The target was a phage tail assembly protein from Parasutterella.

Target sequence: MELVYPLKFGEETITNIEFKRPKQKLIRKLGYPFALKEDGEVRFFPDIVARYISELAALPMSVVDEMDAEDVLSASAEIVSFFGKDRPMVS

Starting minibinder: NNSITIEERENFFEMAERFERSVEKQLRRYPGIPGDEFERAFRRLKRLYERYRGRNMSRRQQEEWRRILLRLIKAFLKIIFAAEALEANQ

The two are predicted to dock like this:
Amino acid sequence: MELVYPLKFGEETITNIEFKRPKQKLIRKLGYPFALKEDGEVRFFPDIVARYISELAALPMSVVDEMDAEDVLSASAEIVSFFGKDRPMVS
Amino acid sequence: NNSITIEERENFFEMAERFERSVEKQLRRYPGIPGDEFERAFRRLKRLYERYRGRNMSRRQQEEWRRILLRLIKAFLKIIFAAEALEANQ
Repeated sequence: MELVYPLKFGEETITNIEFKRPKQKLIRKLGYPFALKEDGEVRFFPDIVARYISELAALPMSVVDEMDAEDVLSASAEIVSFFGKDRPMVS
Repeated sequence: NNSITIEERENFFEMAERFERSVEKQLRRYPGIPGDEFERAFRRLKRLYERYRGRNMSRRQQEEWRRILLRLIKAFLKIIFAAEALEANQ
């Protein structure tokens, strides 16, 4: 994933990030990044998504916290795409 | 280089259908939220799903599927975030 707004990490500039697929151990630890409610509404959990970005791109949370909202949105879409096989938890 | 199975495409399309129903509800509730980007992406994904249902896709076709799916999810999230911001003002 190409960043629209590059990140600073020490003296390095990060312009691209890549996500590994989450394994079951990580999913058990963090939970699902979205849920289907009984009425069919979808609830999104930004705190969980930020943790997935940190873990799957190997970035400290302090760096993830500096990501522009546009790049967070693109990263969130990448994270959600990993969960197409499983039903989200009902909240 | 991710190979997408027939079953995986069905699961992703089912998720996309759930997102489409959620978008319809939000746009009825908040008509000022633009929905055209999501609707275009959903129609395009639906056409690809129906065209290749039960068939293997080439590498180029799988890349197109993934690109449209990511656009659909991104457009969905924009709508959900816009709706949440409007609800917070209630």

All structures and effects on binding were computed with a model, and none was measured.

## Mutant 1

R18→K + L77→I left predicted binding essentially unchanged, and the starting design was kept. Binder residue 18 exchanged packing on target L36 for contact with the like-charged target R87. I77 preserved leucine's contacts with target F44 and S76 and added L73, suggesting that either aliphatic side chain could fit there.

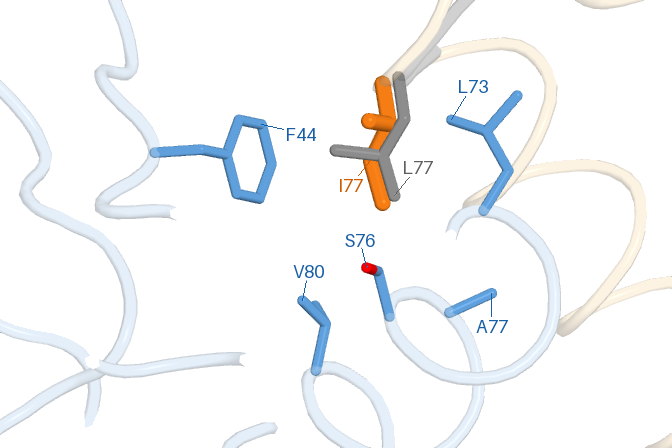
L77→I beside target F44, L73 and S76, with the old side chain gray, the new one orange and target residues blue. These views use one predicted model apiece and draw its polar contacts as dashes; the text counts only contacts that most of the models share.

## Mutant 2

S22→H + R66→N + K74→S sharply reduced predicted binding. Binder R66 and K74 had formed salt bridges with target E78 and E70, respectively, which neutral replacements cannot do, while S22 had only grazed target G40 and V42. The mutant could not be placed reliably on the target, so its contacts remained unknown.

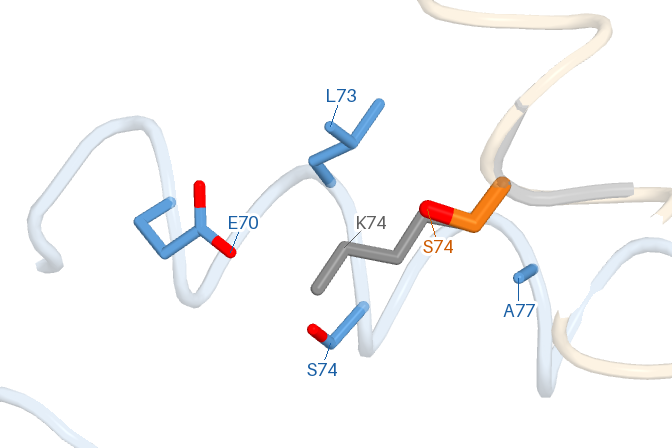
K74→S laid onto the earlier design's pose, near target E70, L73 and S74.

## Mutant 3

With E8→D + M15→L + Q26→N, predicted affinity increased, and this became the best design so far. Where methionine had made only glancing contact, L15 packed against target F34, L36 and R87. D8 kept the salt bridge to target K85, while N26 lost a hydrogen bond to target E41. Closer hydrophobic packing was a plausible cause, although no change was isolated.

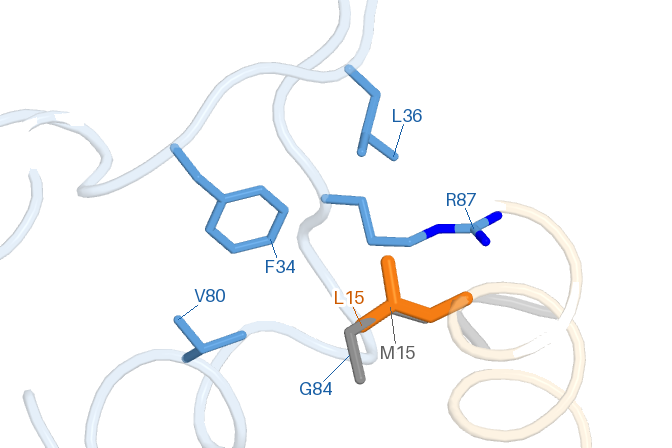
M15→L among target F34, L36 and R87.

## Mutant 4

L70→V + K74→Q + I80→F decreased predicted affinity. The shorter V70 still met target E78 but lost A77, and Q74 kept the hydrogen bond to target S74 without the salt bridge to E70. New packing of F80 against target R43 and F44 apparently did not compensate.

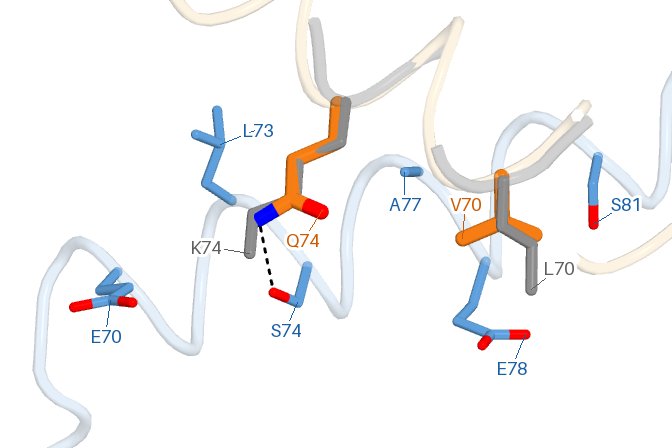
K74→Q + L70→V with target E70, S74, A77 and E78.

## Mutant 5

After D8→V + R29→K + F76→E, predicted affinity fell steeply. The binder shifted, losing salt bridges from D8 to target K85 and from R29 to target E41. Residue 76 also left target V42, a nonpolar neighbor probably ill suited to a carboxylate.

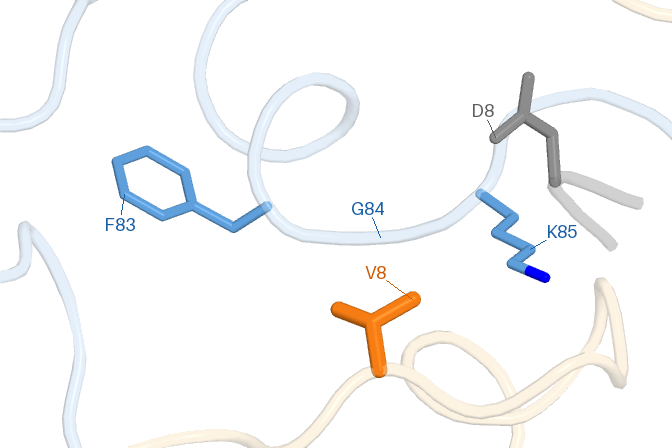
D8→V near target F83, G84 and K85, with the old binder laid onto the new pose.

## Mutant 6

F12→Q + E39→L improved predicted binding, and both changes were carried forward. F12 had rested on target S81 and G84, whereas Q12 only brushed S81, and binder N11 and L15 now packed against target G84. Binder residue 39 had no persistent target contact in either form. The contacts did not clearly explain the gain.

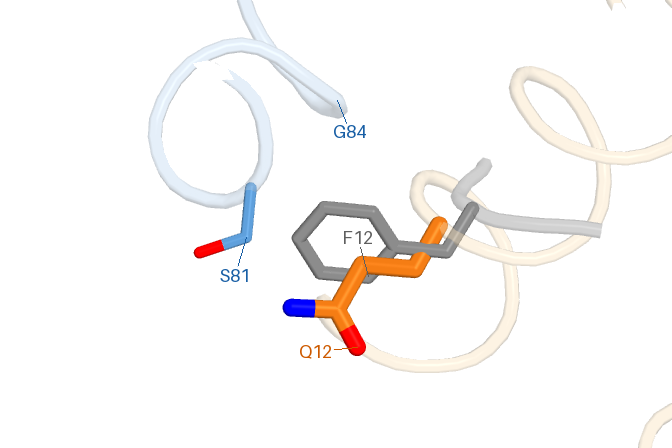
F12→Q beside target S81 and G84.

## Mutant 7

F19→W + L69→M + L70→F greatly reduced predicted binding. W19 kept target V80 but traded L36 for V42, M69 lost a faint contact with target S81, and F70 reached target A77 as well as E78. Binder N11 and L15 lost their packing on target G84, so the larger rings may have disturbed the seating of the first helix.

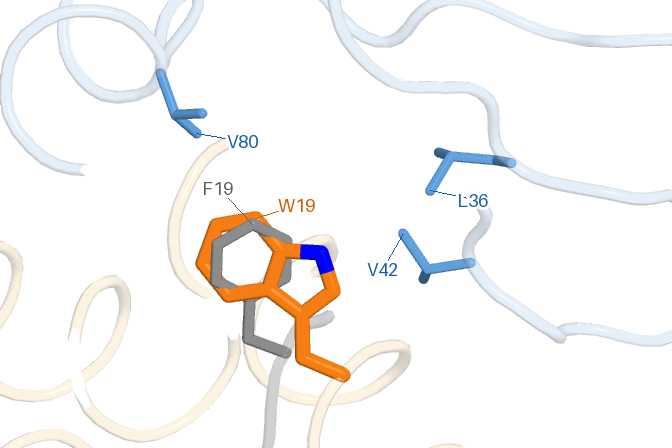
F19→W among target L36, V42 and V80.

## Mutant 8

For F19→Y + K25→Y + L69→F, the result was a large decrease in predicted affinity. F19 had packed against target L36 and V80, but Y19 only skimmed the surface, perhaps because its hydroxyl suited that nonpolar patch poorly. Y25 lay against target E41, giving up lysine's salt bridge and hydrogen bond to target D39. F69 gained packing on target S81.

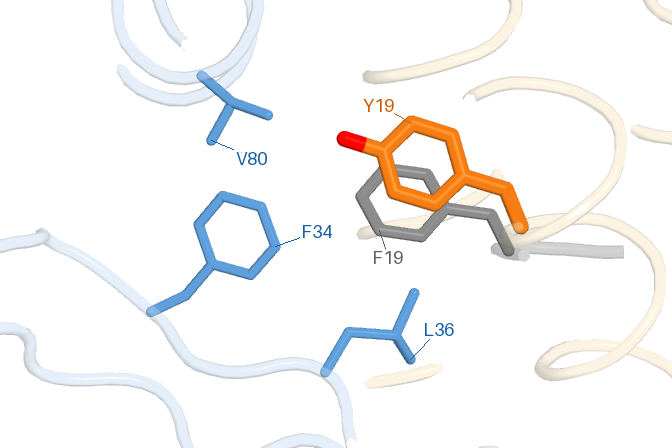
F19→Y near target F34, L36 and V80.

## Mutant 9

L70→N + K74→M + L77→I strongly reduced predicted binding. Polar N70 scarcely reached target E78, where leucine had packed, and M74 lost both the salt bridge to target E70 and the hydrogen bond to target S74. I77 kept the same partners as leucine, making the other two changes the likelier causes.

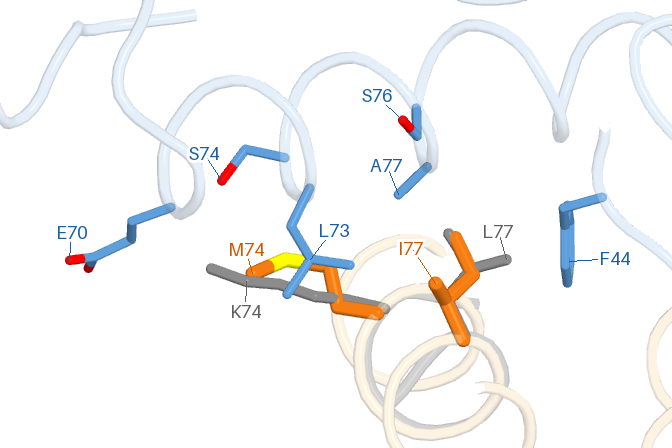
L77→I + K74→M with target F44, E70, L73 and S74.

## Mutant 10

R18→I + L72→A increased predicted affinity and became the best design so far. I18 retained packing on target L36 while removing a positive charge near target R87. Binder residue 72 made no lasting target contact before or after. Relief of charge repulsion offered a reasonable explanation, though the two changes were not separated.

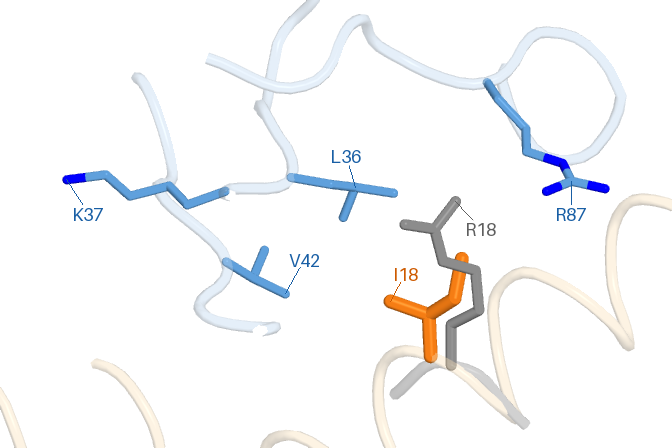
R18→I beside target L36, K37 and R87.

## Mutant 11

With E14→D + F19→I + F76→L, predicted binding was much reduced. D14 lost glutamate's salt bridge to target R87. Both phenylalanines had packed against target V42, and F19 against V80 too, but neither replacement held a target contact. The smaller side chains probably lacked the necessary reach.

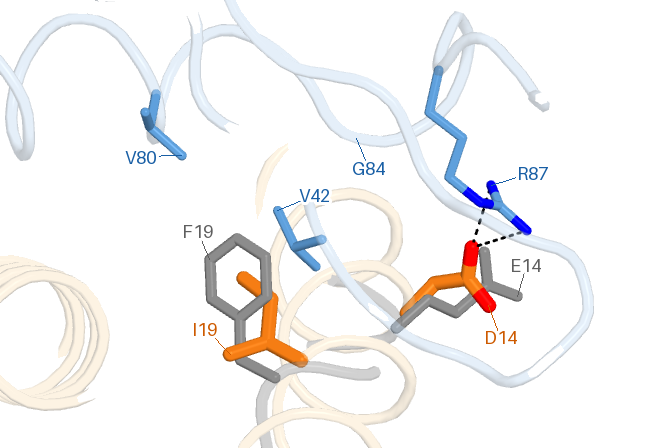
F19→I + E14→D with target V42, V80 and R87.

## Mutant 12

L15→M + R29→K made little difference to predicted affinity and was not adopted. Binder residue 15 stayed on target G84 and swapped one hydrophobic partner, target F34, for another, V80. Neither side chain at binder position 29 engaged the target consistently.

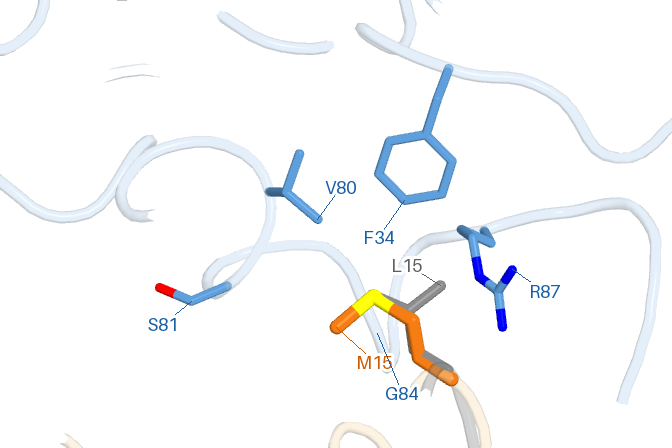
L15→M near target F34, V80 and G84.

## Mutant 13

After K74→Q + L77→Q, predicted binding was about the same, and the best design so far stood. Q74 lost the salt bridge to target E70 but kept the hydrogen bond to S74 and gained packing on A77. Q77 still lay against target F44 and L73 and now hydrogen-bonded to S76, while binder F76 and I80 also reached target F44. These gains may have offset the missing salt bridge.

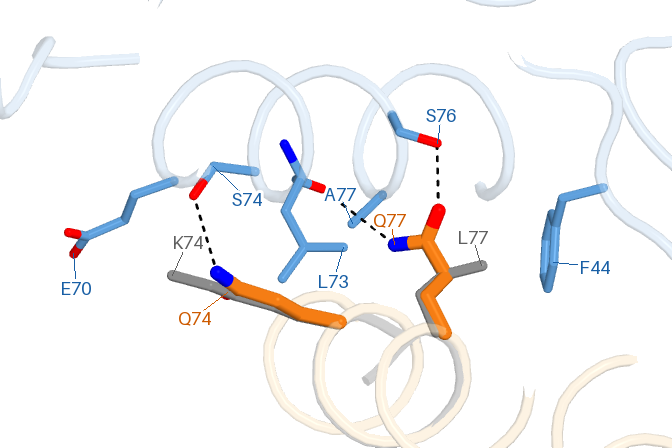
L77→Q + K74→Q with target F44, E70, S74 and S76.

## Mutant 14

F19→I + S22→G + R66→G caused a large drop in predicted affinity. I19 lost the ring's packing on target V42 and V80, G66 lost the salt bridge to target E78, and residue 22 remained in marginal contact with target G40. The glycines may also have destabilized the binder's helices.

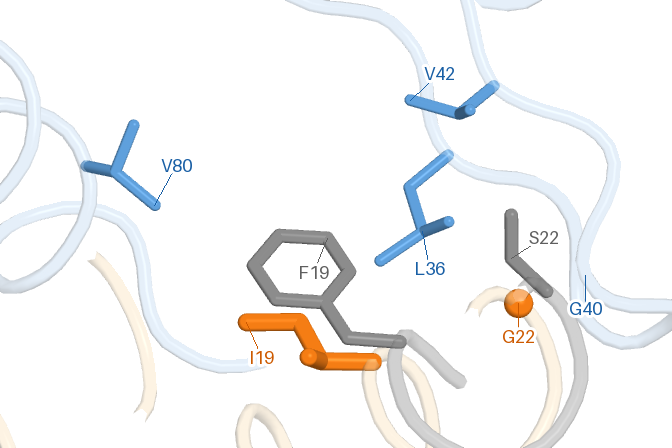
F19→I + S22→G near target L36, G40, V42 and V80.

## Mutant 15

S3→N + D8→E + L15→M improved predicted binding, and all three changes were kept. N3 gained a backbone hydrogen bond to target R21. The longer E8 formed a salt bridge with that arginine, which aspartate had hardly reached, and packed against target M89. M15 added target L36, V80 and K85 to leucine's contacts with F34 and G84. Since methionine had brought no gain in mutant 12, any benefit from it probably depended on the accompanying changes.

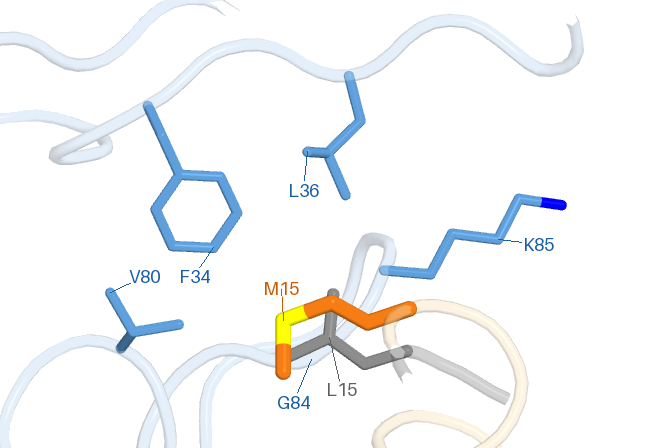
L15→M among target F34, L36, V80, G84 and K85.

## Mutant 16

With E8→K + M15→N, predicted affinity decreased. K8 replaced the salt bridge to target R21 with a pairing of like charges. N15 hydrogen-bonded to the backbone of target F83 but gave up the hydrophobic contacts with target F34, L36 and V80. Either change could have been responsible.

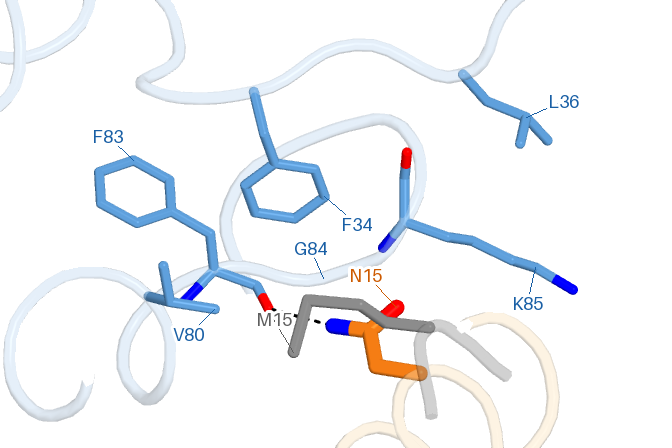
M15→N near target F34, L36, V80 and F83.

## Mutant 17

E7→R + E14→G + F19→M left predicted binding roughly unchanged and was not adopted. R7 lost the salt bridge to target R87, G14 lost most of the contact with target K85, and M19 held target L36 but not V42 or V80. The contacts did not explain why these losses were tolerated.

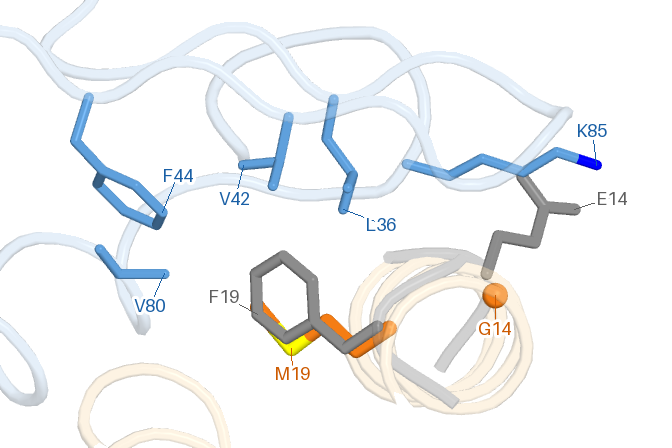
F19→M + E14→G with target L36, V42, V80 and K85.

## The final design

Mutant 15 was the best overall, with predicted binding greatly improved over the start. It carried S3→N + F12→Q + R18→I + Q26→N + E39→L + L72→A, positions 8 and 15 having returned to their original residues.

Final sequence: NNNITIEERENQFEMAEIFERSVEKNLRRYPGIPGDEFLRAFRRLKRLYERYRGRNMSRRQQEEWRRILLRAIKAFLKIIFAAEALEANQ

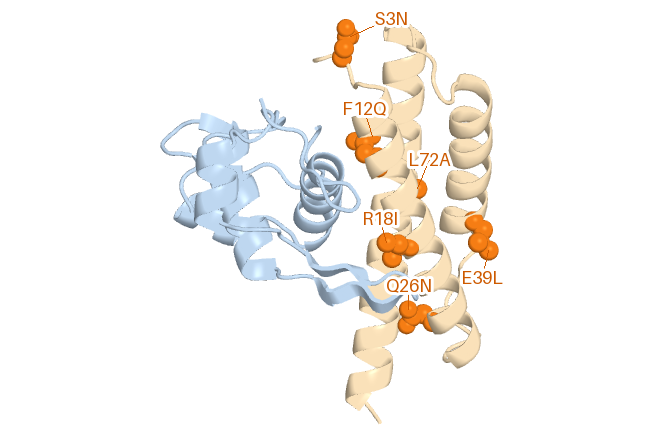
The final complex, with the target pale blue, the binder pale orange and side chains that differ from the start as orange spheres.

On the binder's first helix, the predictions favored hydrophobic residues facing target F34, L36, V42 and V80: methionine or leucine at 15, isoleucine at 18 and phenylalanine at 19, where methionine was also tolerated. Around these, they favored an acidic residue at 8 near target R21. Binder N11, never varied, hydrogen-bonded to the target backbone between F83 and R87, and binder R21 and K25 paired with target E38 and D39.

On the third helix, the predictions favored L70 against target A77 and E78, and F76 against target V42 and F44, alongside the unvaried I73 and F81. Binder K74 and L77 could together give way to glutamines that retained packing and offered hydrogen bonds.

The predictions disfavored every mutant that replaced binder R66, L70 or F76, or put tryptophan, tyrosine or isoleucine at 19, as well as lysine at 8 combined with asparagine at 15. Because changes always came in groups, these preferences for individual positions remained inferences.